Binder design against a KY-like immunoglobulin-like domain

The target is a KY-like immunoglobulin-like domain-containing protein from Rhabditida, possibly a single domain of it.

Target sequence: MVPLPECASGEWGPAKATRLFGLRPVSHTDAIINAGRSVDIKFRMTKPLCEVVAALHRNRTDDRMLQNCCRTVLKGDQVSILIDFPEEGQYGLDIYTRQDEQLVNGRQLLTHCCKYLIHSRNC

Starting minibinder sequence: SEREEREFIRRLEEEVERFRRKVEAIPVSRSREERILELREEYSKVAHFLWVNLDATDDRRLRRFIRRQIRKAKRIFRRKLERIRA

Folding the sequences together gives this model.
């Protein structure tokens, strides 16, 4: 029902910035992901990252991030972003990383490296 | 340290300033709806950046500063949206 949003730029999906900030896509290389009730989005770490954060939101100008829908699992050099969608619809997923270059946690900024548009259908 | 804290603050301010500049650079030659979409996309980027970093920050003073930046970005967004719709 809601039209595809404002994917007006070619900046969606894995890009050079994604690899620059330490992630290489494994499972999903396209800007748009079609998913069911859940999805597992996998990356390989190409740099020593101390934190990978995934933020899920409905694909609007709403400034609310959805809670308890999304979690990140690090296993070896693989990152899995696991999402359970609360309902059908369009979502934006933003991924941020911090490199493990110094032991200064909490004071370094999380930097945006990848955005997906996800179309979730619960059937 | 105090130096790392000042650098953290400066980088946050820089991202909000970058947002302000992008908003000011939206071409007036585009349609009203195209300008609103671009504005919303840029606001979404800076707003989520600020929220993610707020969530990752424990220091009460730094959290208050990030909240102030969130309010600033929202004001920039609202003012520009009103101007486009006028």
């Amino acid at each position: 029902m809601v039209p595809l949003p404002e994917c007006a730029s070619g900046e969606w999906g894995p890009a050079k910035a994604t690899r620059l900030f330490g992630l290489r896509p494994v499972s999903h290389t396209d800007a748009i992901i079609n998913a069911g009730r859940s999805v597992d989005i996998k990356f390989r770490m190409t740099k020593p990252l101390c934190e990978v954060v995934a933020a899920l939101h409905r694909n609007r100008t709403d400034d609310r991030m959805l809670q308890n829908c999304c979690r990140t699992v690090l296993k070896g050099d693989q990152v899995s972003i696991l999402i359970d969608f609360p309902e059908e619809g369009q979502y934006g997923l933003d991924i941020y990383t911090r490199q493990d270059e110094q032991l200064v946690n909490g004071r370094q900024l999380l930097t945006h490296c990848c955005k997906y548009l996800i179309h979730s259908r619960n059937c | 340290s105090e130096r790392e804290e000042r650098e953290f603050i400066r980088r946050l301010e820089e991202e909000v300033e970058r947002f302000r500049r992008k908003v000011e650079a939206i071409p007036v030659s585009r349609s009203r709806e195209e300008r609103i979409l671009e504005l919303r996309e840029e606001y979404s980027k800076v707003a989520h950046f600020l929220w993610v970093n707020l969530d990752a920050t424990d220091d009460r003073r730094l959290r208050r500063f990030i909240r102030r930046q969130i309010r600033k970005a929202k004001r920039i967004f609202r003012r520009k949206l009103e101007r486009i719709r006028a």

All structures here are computed, and every binding outcome is a prediction drawn from a modeled interface rather than a measurement.

Trial 1. Changing the binder's phenylalanine 8 to tryptophan, glutamate 41 to lysine, histidine 48 to methionine and valine 52 to threonine is predicted to impair binding. In the parent sequence, Phe8 on helix 1 lies against target residues Arg107 to Leu109. On helix 2, His48 meets the target's His57, and Val52 sits among its Met65, Tyr96 and Leu110. A polar threonine may suit that hydrophobic patch poorly, but the variant cannot be placed reliably and no replacement is isolated.

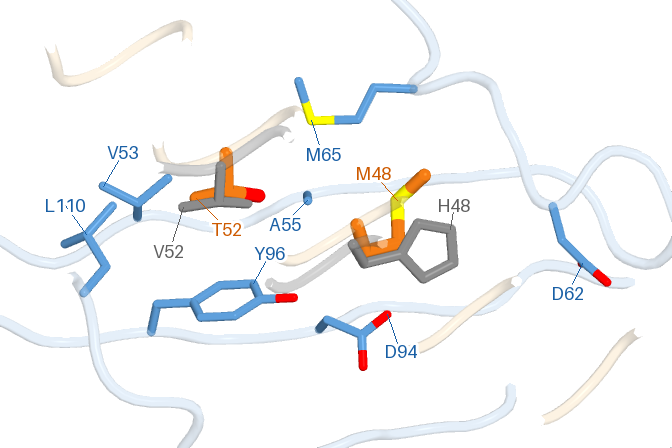
Histidine 48 to methionine and valine 52 to threonine near target Met65, Asp94, Tyr96 and Leu110, with old side chains gray, new ones orange and target residues blue. The close-ups each come from a single predicted structure, whose polar contacts are dashed; a bond that most other predictions lack is treated as absent in the text.

Trial 2. Arginine 11 to tyrosine, on helix 1, is predicted to diminish binding sharply. Arg11 rests against the target's Leu109. A rigid ring may not fit where a flexible chain does, although no dependable complex emerges to show this.

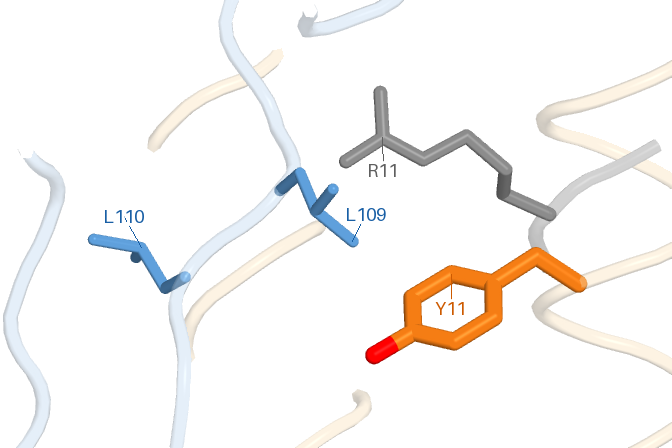
Arginine 11 to tyrosine, beside target Leu109 and Leu110.

Trial 3. The calculation disfavors the combination of glutamate 5 to glutamine, arginine 40 to isoleucine, glutamate 41 to aspartate and tyrosine 43 to lysine. Glu5, on helix 1, only grazes target Arg107, and Glu41, on helix 2, grazes target Glu6 and Lys115. The other two make no lasting contact. Such marginal contacts do not explain the loss, and the variant's position is uncertain.

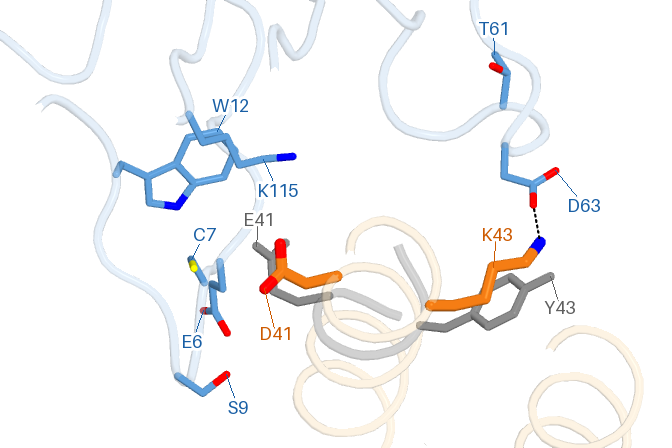
Glutamate 41 to aspartate and tyrosine 43 to lysine, with target Glu6, Ser9 and Lys115 among the residues drawn.

Trial 4. With serine 1 to asparagine, phenylalanine 8 to tyrosine, arginine 11 to tyrosine and asparagine 53 to glutamine, the binder is predicted to bind far more weakly. In the parent sequence, Phe8, Arg11 and the helix 2 residue Asn53 converge on target Leu109, and Asn53 hydrogen-bonds to the backbone of target Leu110. The new arrangement is unresolved, but Tyr11 is damaging alone and could account for the result.

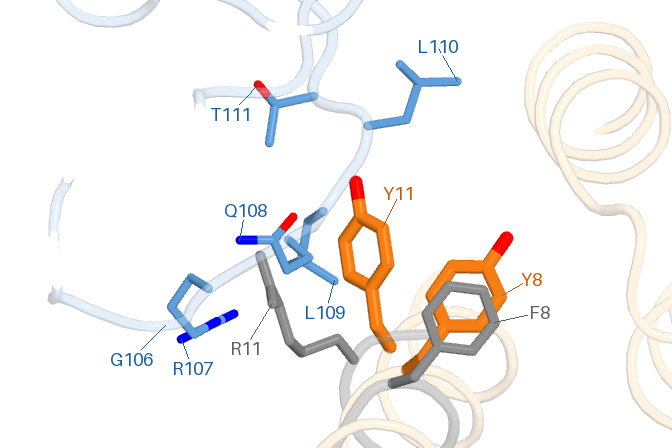
Phenylalanine 8 to tyrosine and arginine 11 to tyrosine, along target Gly106 to Thr111.

Trial 5. Alanine 56 to glutamate, on helix 2, makes the design much less likely to bind, by the model. Ala56 just brushes target Gly106 and Leu110. Glutamate adds bulk and negative charge, and without a trustworthy complex their effects cannot be separated.

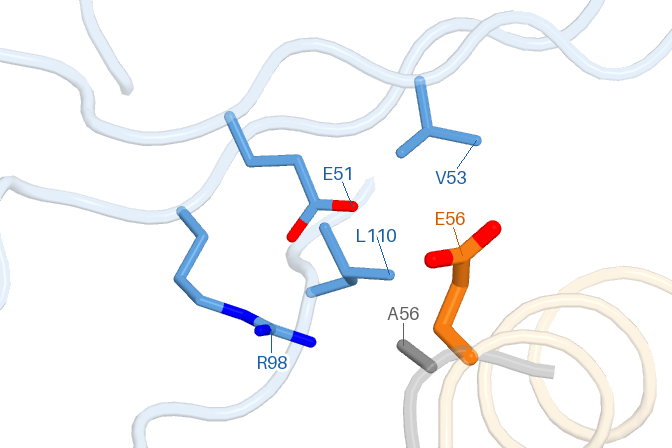
Alanine 56 to glutamate, near target Glu51, Val53, Arg98 and Leu110.

Trial 6. Tryptophan 51 to phenylalanine, on helix 2, leaves predicted binding about the same. Either ring leans on target Met65, so the larger indole seems dispensable. Binder Leu37 also parts from target Glu6. The parent sequence stays unchanged.

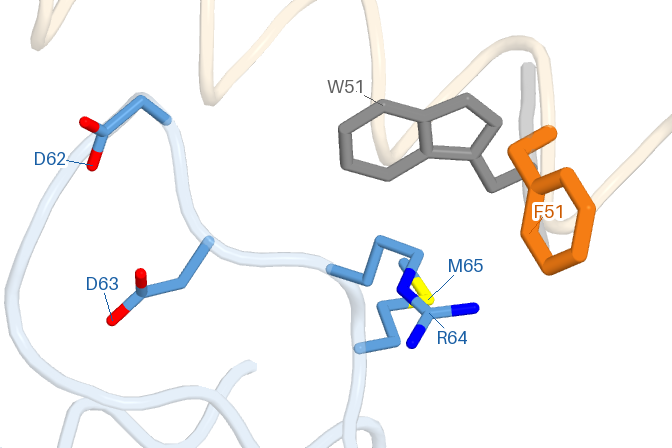
Tryptophan 51 to phenylalanine, beside target Asp62 to Met65.

Trial 7. Histidine 48 to arginine is predicted to boost binding. Arginine keeps the contact with target His57 and reaches target Asp94 to form a salt bridge. That pairing probably outweighs the nearby positive charge of target Lys115 and the loss of the contact between binder Leu37 and target Glu6. Arg48 enters the parent sequence.

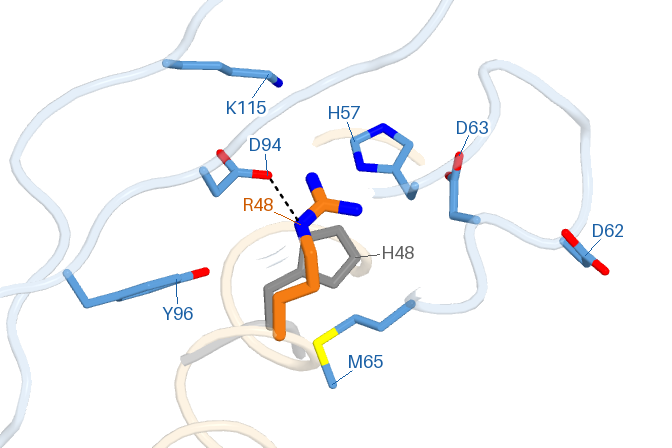
Histidine 48 to arginine, with target His57, Asp94, Tyr96 and Lys115.

Trial 8. Together, arginine 30 to tyrosine, phenylalanine 49 to tyrosine, asparagine 53 to tyrosine and alanine 56 to lysine are disfavored by the calculation. Loop position 30 stays clear of the target. On helix 2, Tyr49 moves from target Leu109 to Tyr96 and Leu110, both it and Tyr53 hydrogen-bond to the Leu110 backbone, and Lys56 forms a salt bridge with target Glu51. However, the binder shifts and its Val52 loses Leu110. The new polar contacts may come at the expense of the original fit.

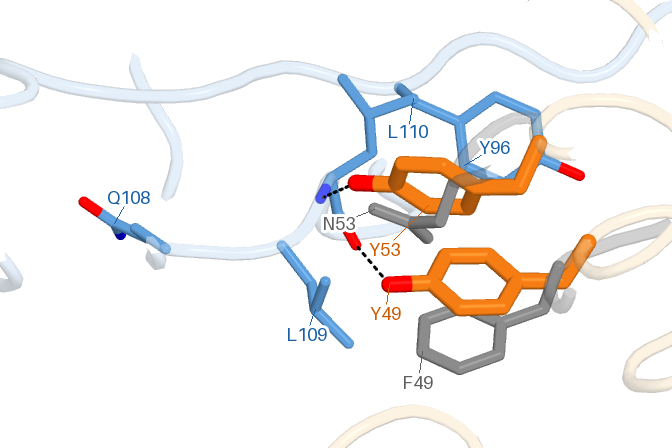
Asparagine 53 to tyrosine and phenylalanine 49 to tyrosine, against target Tyr96, Leu109 and Leu110.

Trial 9. Phenylalanine 8 to tyrosine, leucine 12 to isoleucine, arginine 48 to threonine and valine 52 to alanine are predicted to impair binding severely. Both helix 1 positions normally touch target Leu109. Threonine cannot form the salt bridge to target Asp94, and alanine offers less surface to target Met65, Tyr96 and Leu110. Any of these could matter, as the model finds no convincing placement.

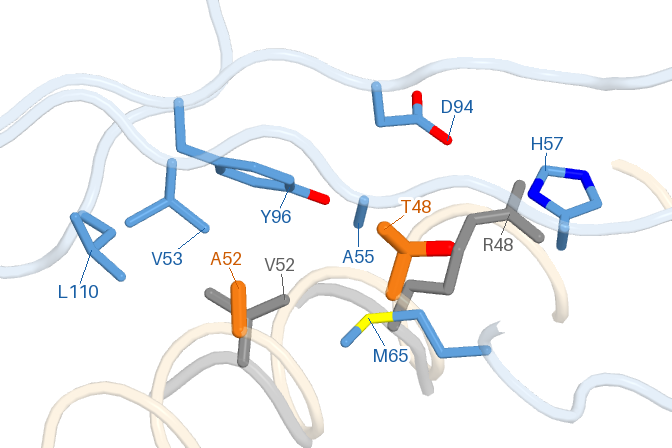
Arginine 48 to threonine and valine 52 to alanine, facing target His57, Met65, Asp94, Tyr96 and Leu110.

Trial 10. Alanine 56 to glutamate, now in the parent sequence carrying Arg48, is strongly disfavored by the calculation. Where alanine makes only light contact, glutamate presses against target Val53 and Leu110 and brings its carboxylate close to target Glu51. Repulsion beside a hydrophobic surface is a plausible cause, here and in trial 5.

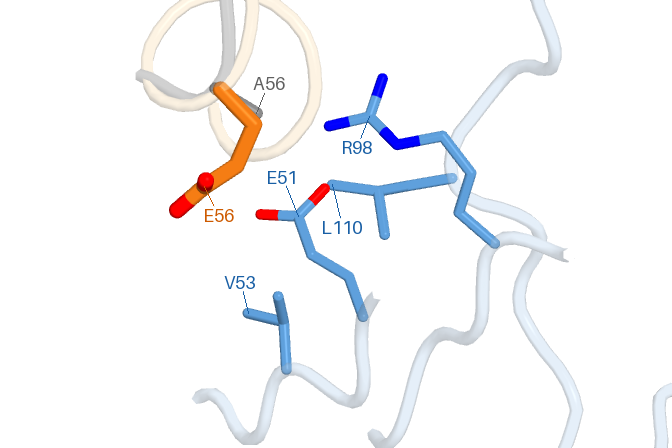
Alanine 56 to glutamate, next to target Glu51, Val53, Arg98 and Leu110.

Trial 11. With asparagine 53 to glutamine, the design is predicted to bind more weakly. Glutamine preserves the hydrogen bond to the target's Leu110 backbone and adds contact with Leu109, while binder Glu4 gains a bond to the backbone of target Gly106. The contacts do not explain the decline, though the shorter amide may simply fit with less strain.

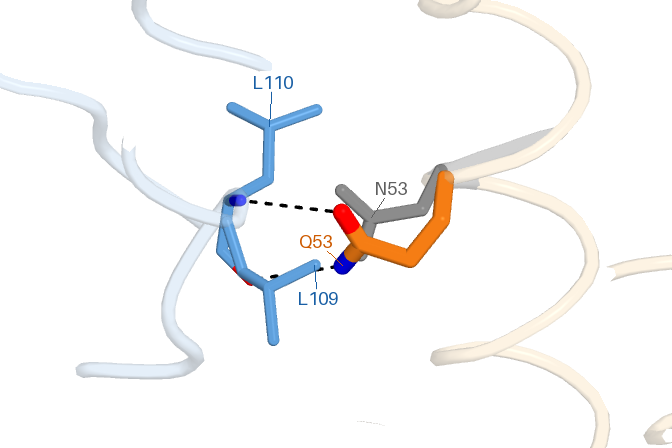
Asparagine 53 to glutamine, at target Leu109 and Leu110.

Trial 12. Glutamate 4 to methionine, phenylalanine 8 to isoleucine, valine 52 to isoleucine and leucine 62 to phenylalanine are together predicted to diminish binding. Position 4, on helix 1, trades target Gly106 for Val104, and position 8 keeps target Arg107 but loses Leu109. Ile52 and the helix 3 residue Phe62 retain their predecessors' partners. Reduced cover of Leu109 may contribute, but no single replacement can be blamed.

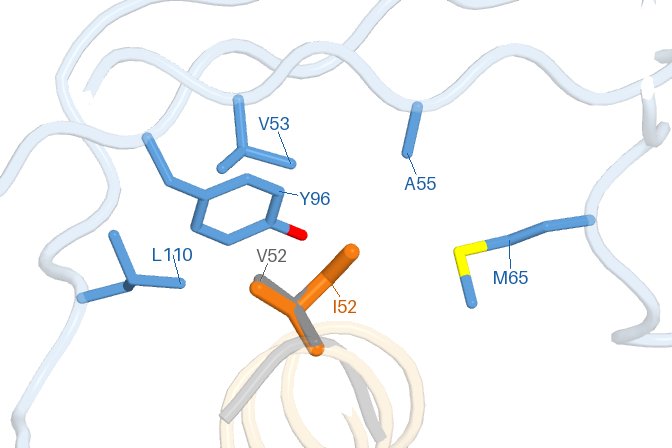
Valine 52 to isoleucine, among target Val53, Ala55, Met65, Tyr96 and Leu110.

Trial 13. Phenylalanine 8 to glutamine is predicted to improve binding. Glutamine gives up the ring's contact with target Arg107 but stays against Leu109. Binder Arg11 gains a hydrogen bond to target Thr111, while binder Phe49 eases off Leu109. A slim, polar side chain may let helix 1 settle better against this target loop. Gln8 is carried forward.

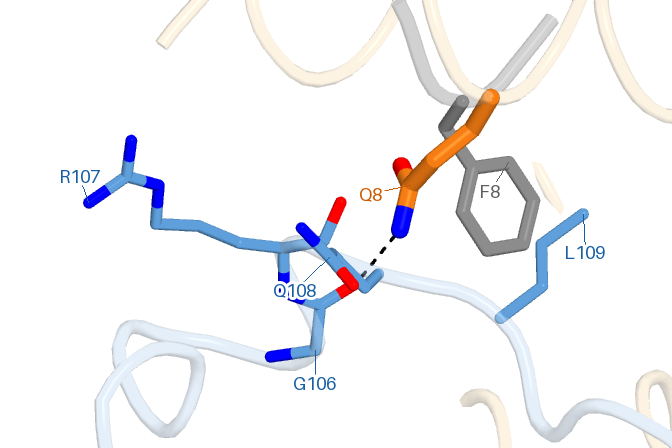
Phenylalanine 8 to glutamine, along target Gly106 to Leu109.

Trial 14. By the model, asparagine 53 to leucine leaves the design far less likely to bind. Leucine is similar in size but has no amide to bond with the backbone of target Leu110, and the complex becomes uncertain. Since glutamine keeps that bond and still falls short, the site probably needs both the polar group and the short reach of asparagine.

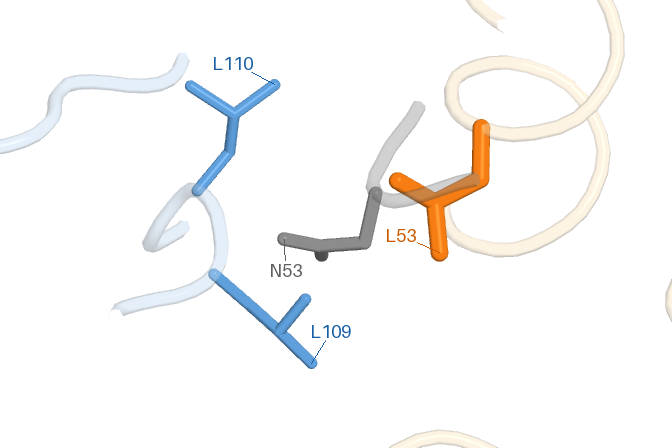
Asparagine 53 to leucine, beside target Leu109 and Leu110.

Trial 15. Aspartate 55 to arginine, on helix 2, makes little difference to predicted binding. Neither residue engages the target consistently, which presumably makes the charge reversal tolerable. The binder shifts and its Trp51 settles against target Met65, but the replacement is not kept.

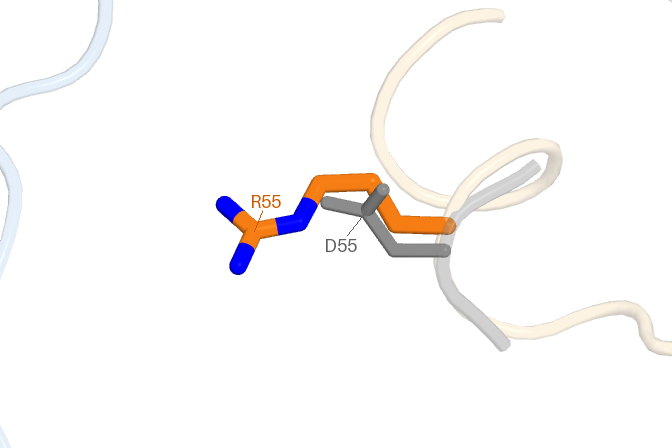
Aspartate 55 to arginine, with no target residue close enough to draw.

Trial 16. The calculation is essentially indifferent to phenylalanine 49 to tyrosine. Both rings only skim target Tyr96, Leu109 and Leu110, and the hydroxyl finds no steady partner. The parent sequence retains Phe49.

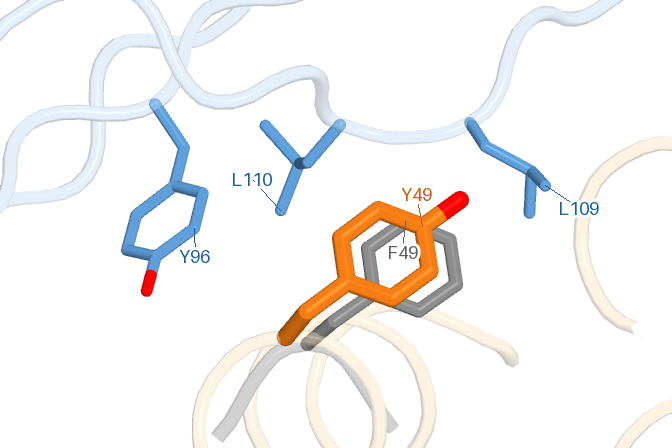
Phenylalanine 49 to tyrosine, near target Tyr96, Leu109 and Leu110.

Trial 17. Glutamate 7 to arginine, lysine 45 to aspartate, phenylalanine 49 to tyrosine and tryptophan 51 to valine give a design predicted to bind more tightly. On helix 2, Lys45 scarcely reaches target Glu11, whereas Asp45 forms a salt bridge with target Lys115, despite lying near target Asp94. Tyr49 and Val51 make firmer contact with target Tyr96 and Met65, respectively. On helix 1, Arg7 brushes target Asn105, and Arg11 loses its bond to target Thr111. The salt bridge is an appealing explanation, but only Tyr49 has been tried alone, with no gain. All four replacements join the parent sequence.

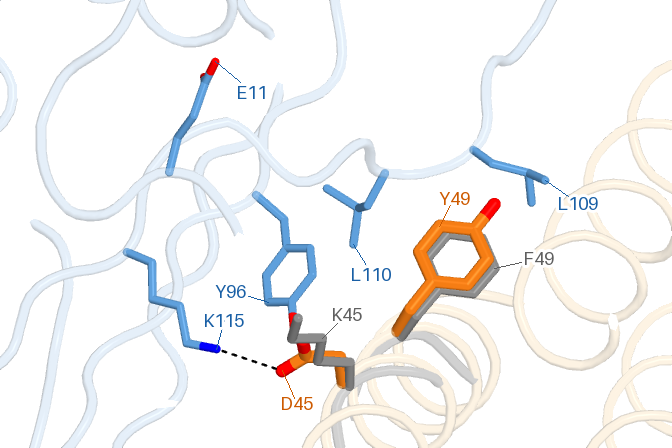
Phenylalanine 49 to tyrosine and lysine 45 to aspartate, with target Glu11, Tyr96, Leu109, Leu110 and Lys115.

Trial 18. Arginine 11 to glutamate has no appreciable effect on predicted binding and is not adopted. Glutamate lies against target Leu109 just as arginine does. Alongside the tyrosine result, this suggests that a flexible chain matters more here than its charge.

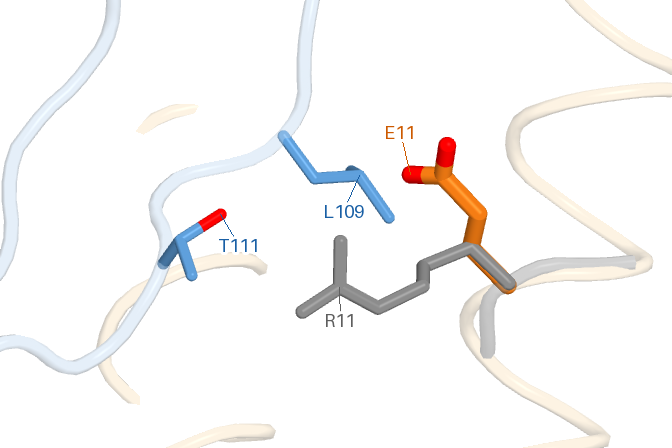
Arginine 11 to glutamate, by target Leu109 and Thr111.

Trial 19. Predicted binding holds steady with glutamate 42 to aspartate, on helix 2. The shorter acid loses a glancing contact with target Ser9, while binder Arg11 regains target Thr111 and binder Glu41 meets target Pro5. These changes appear to be minor, and the parent sequence stands.

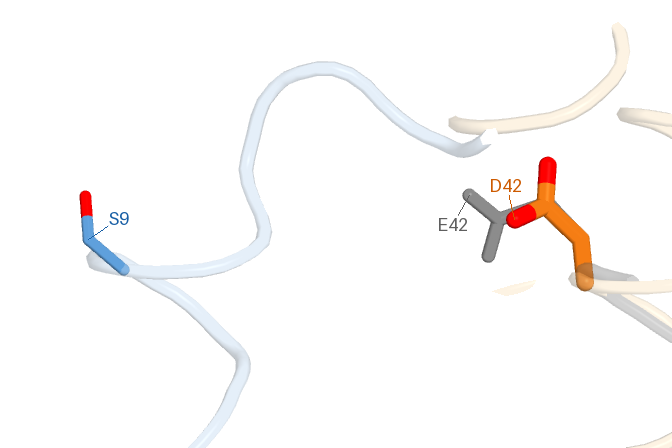
Glutamate 42 to aspartate, near target Ser9.

The best design comes from trial 17 and carries Arg7, Gln8, Asp45, Arg48, Tyr49 and Val51. It is predicted to bind far more tightly than the starting design, with a confidently modeled interface.

Final sequence: SEREERRQIRRLEEEVERFRRKVEAIPVSRSREERILELREEYSDVARYLVVNLDATDDRRLRRFIRRQIRKAKRIFRRKLERIRA

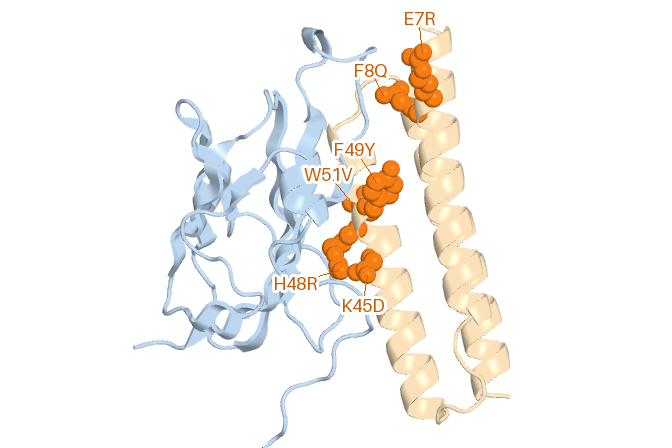
The whole final complex, with the target pale blue, the binder pale orange and side chains that differ from the start as orange spheres.

The predictions favor a binder that follows the target loop from Arg107 to Leu110, covering its leucines and hydrogen-bonding to its backbone. Asparagine at binder position 53 does both and outperforms glutamine and leucine. Glutamine is preferred to phenylalanine at position 8, and in the final model it bonds to the Arg107 backbone, as do binder Glu4 and the main chain of Ala56. Binder Leu12 and a flexible residue at position 11 complete the cover of Leu109.

On the neighboring strands, the predictions favor paired charges beside a hydrophobic contact. Binder Arg48 answers target Asp94 and hydrogen-bonds to His57, while binder Asp45 answers target Lys115, although its benefit is seen only in combination. Binder Val52 nestles among target Val53, Met65, Tyr96 and Leu110, flanked by an aromatic ring at 49 and a hydrophobic residue at 51 that need not be large. Every variant that alters Val52 fares worse, though each also carries other replacements.

The clearest things to avoid, by the model, are tyrosine at binder position 11, leucine at 53, and glutamate at 56, where it faces target Glu51.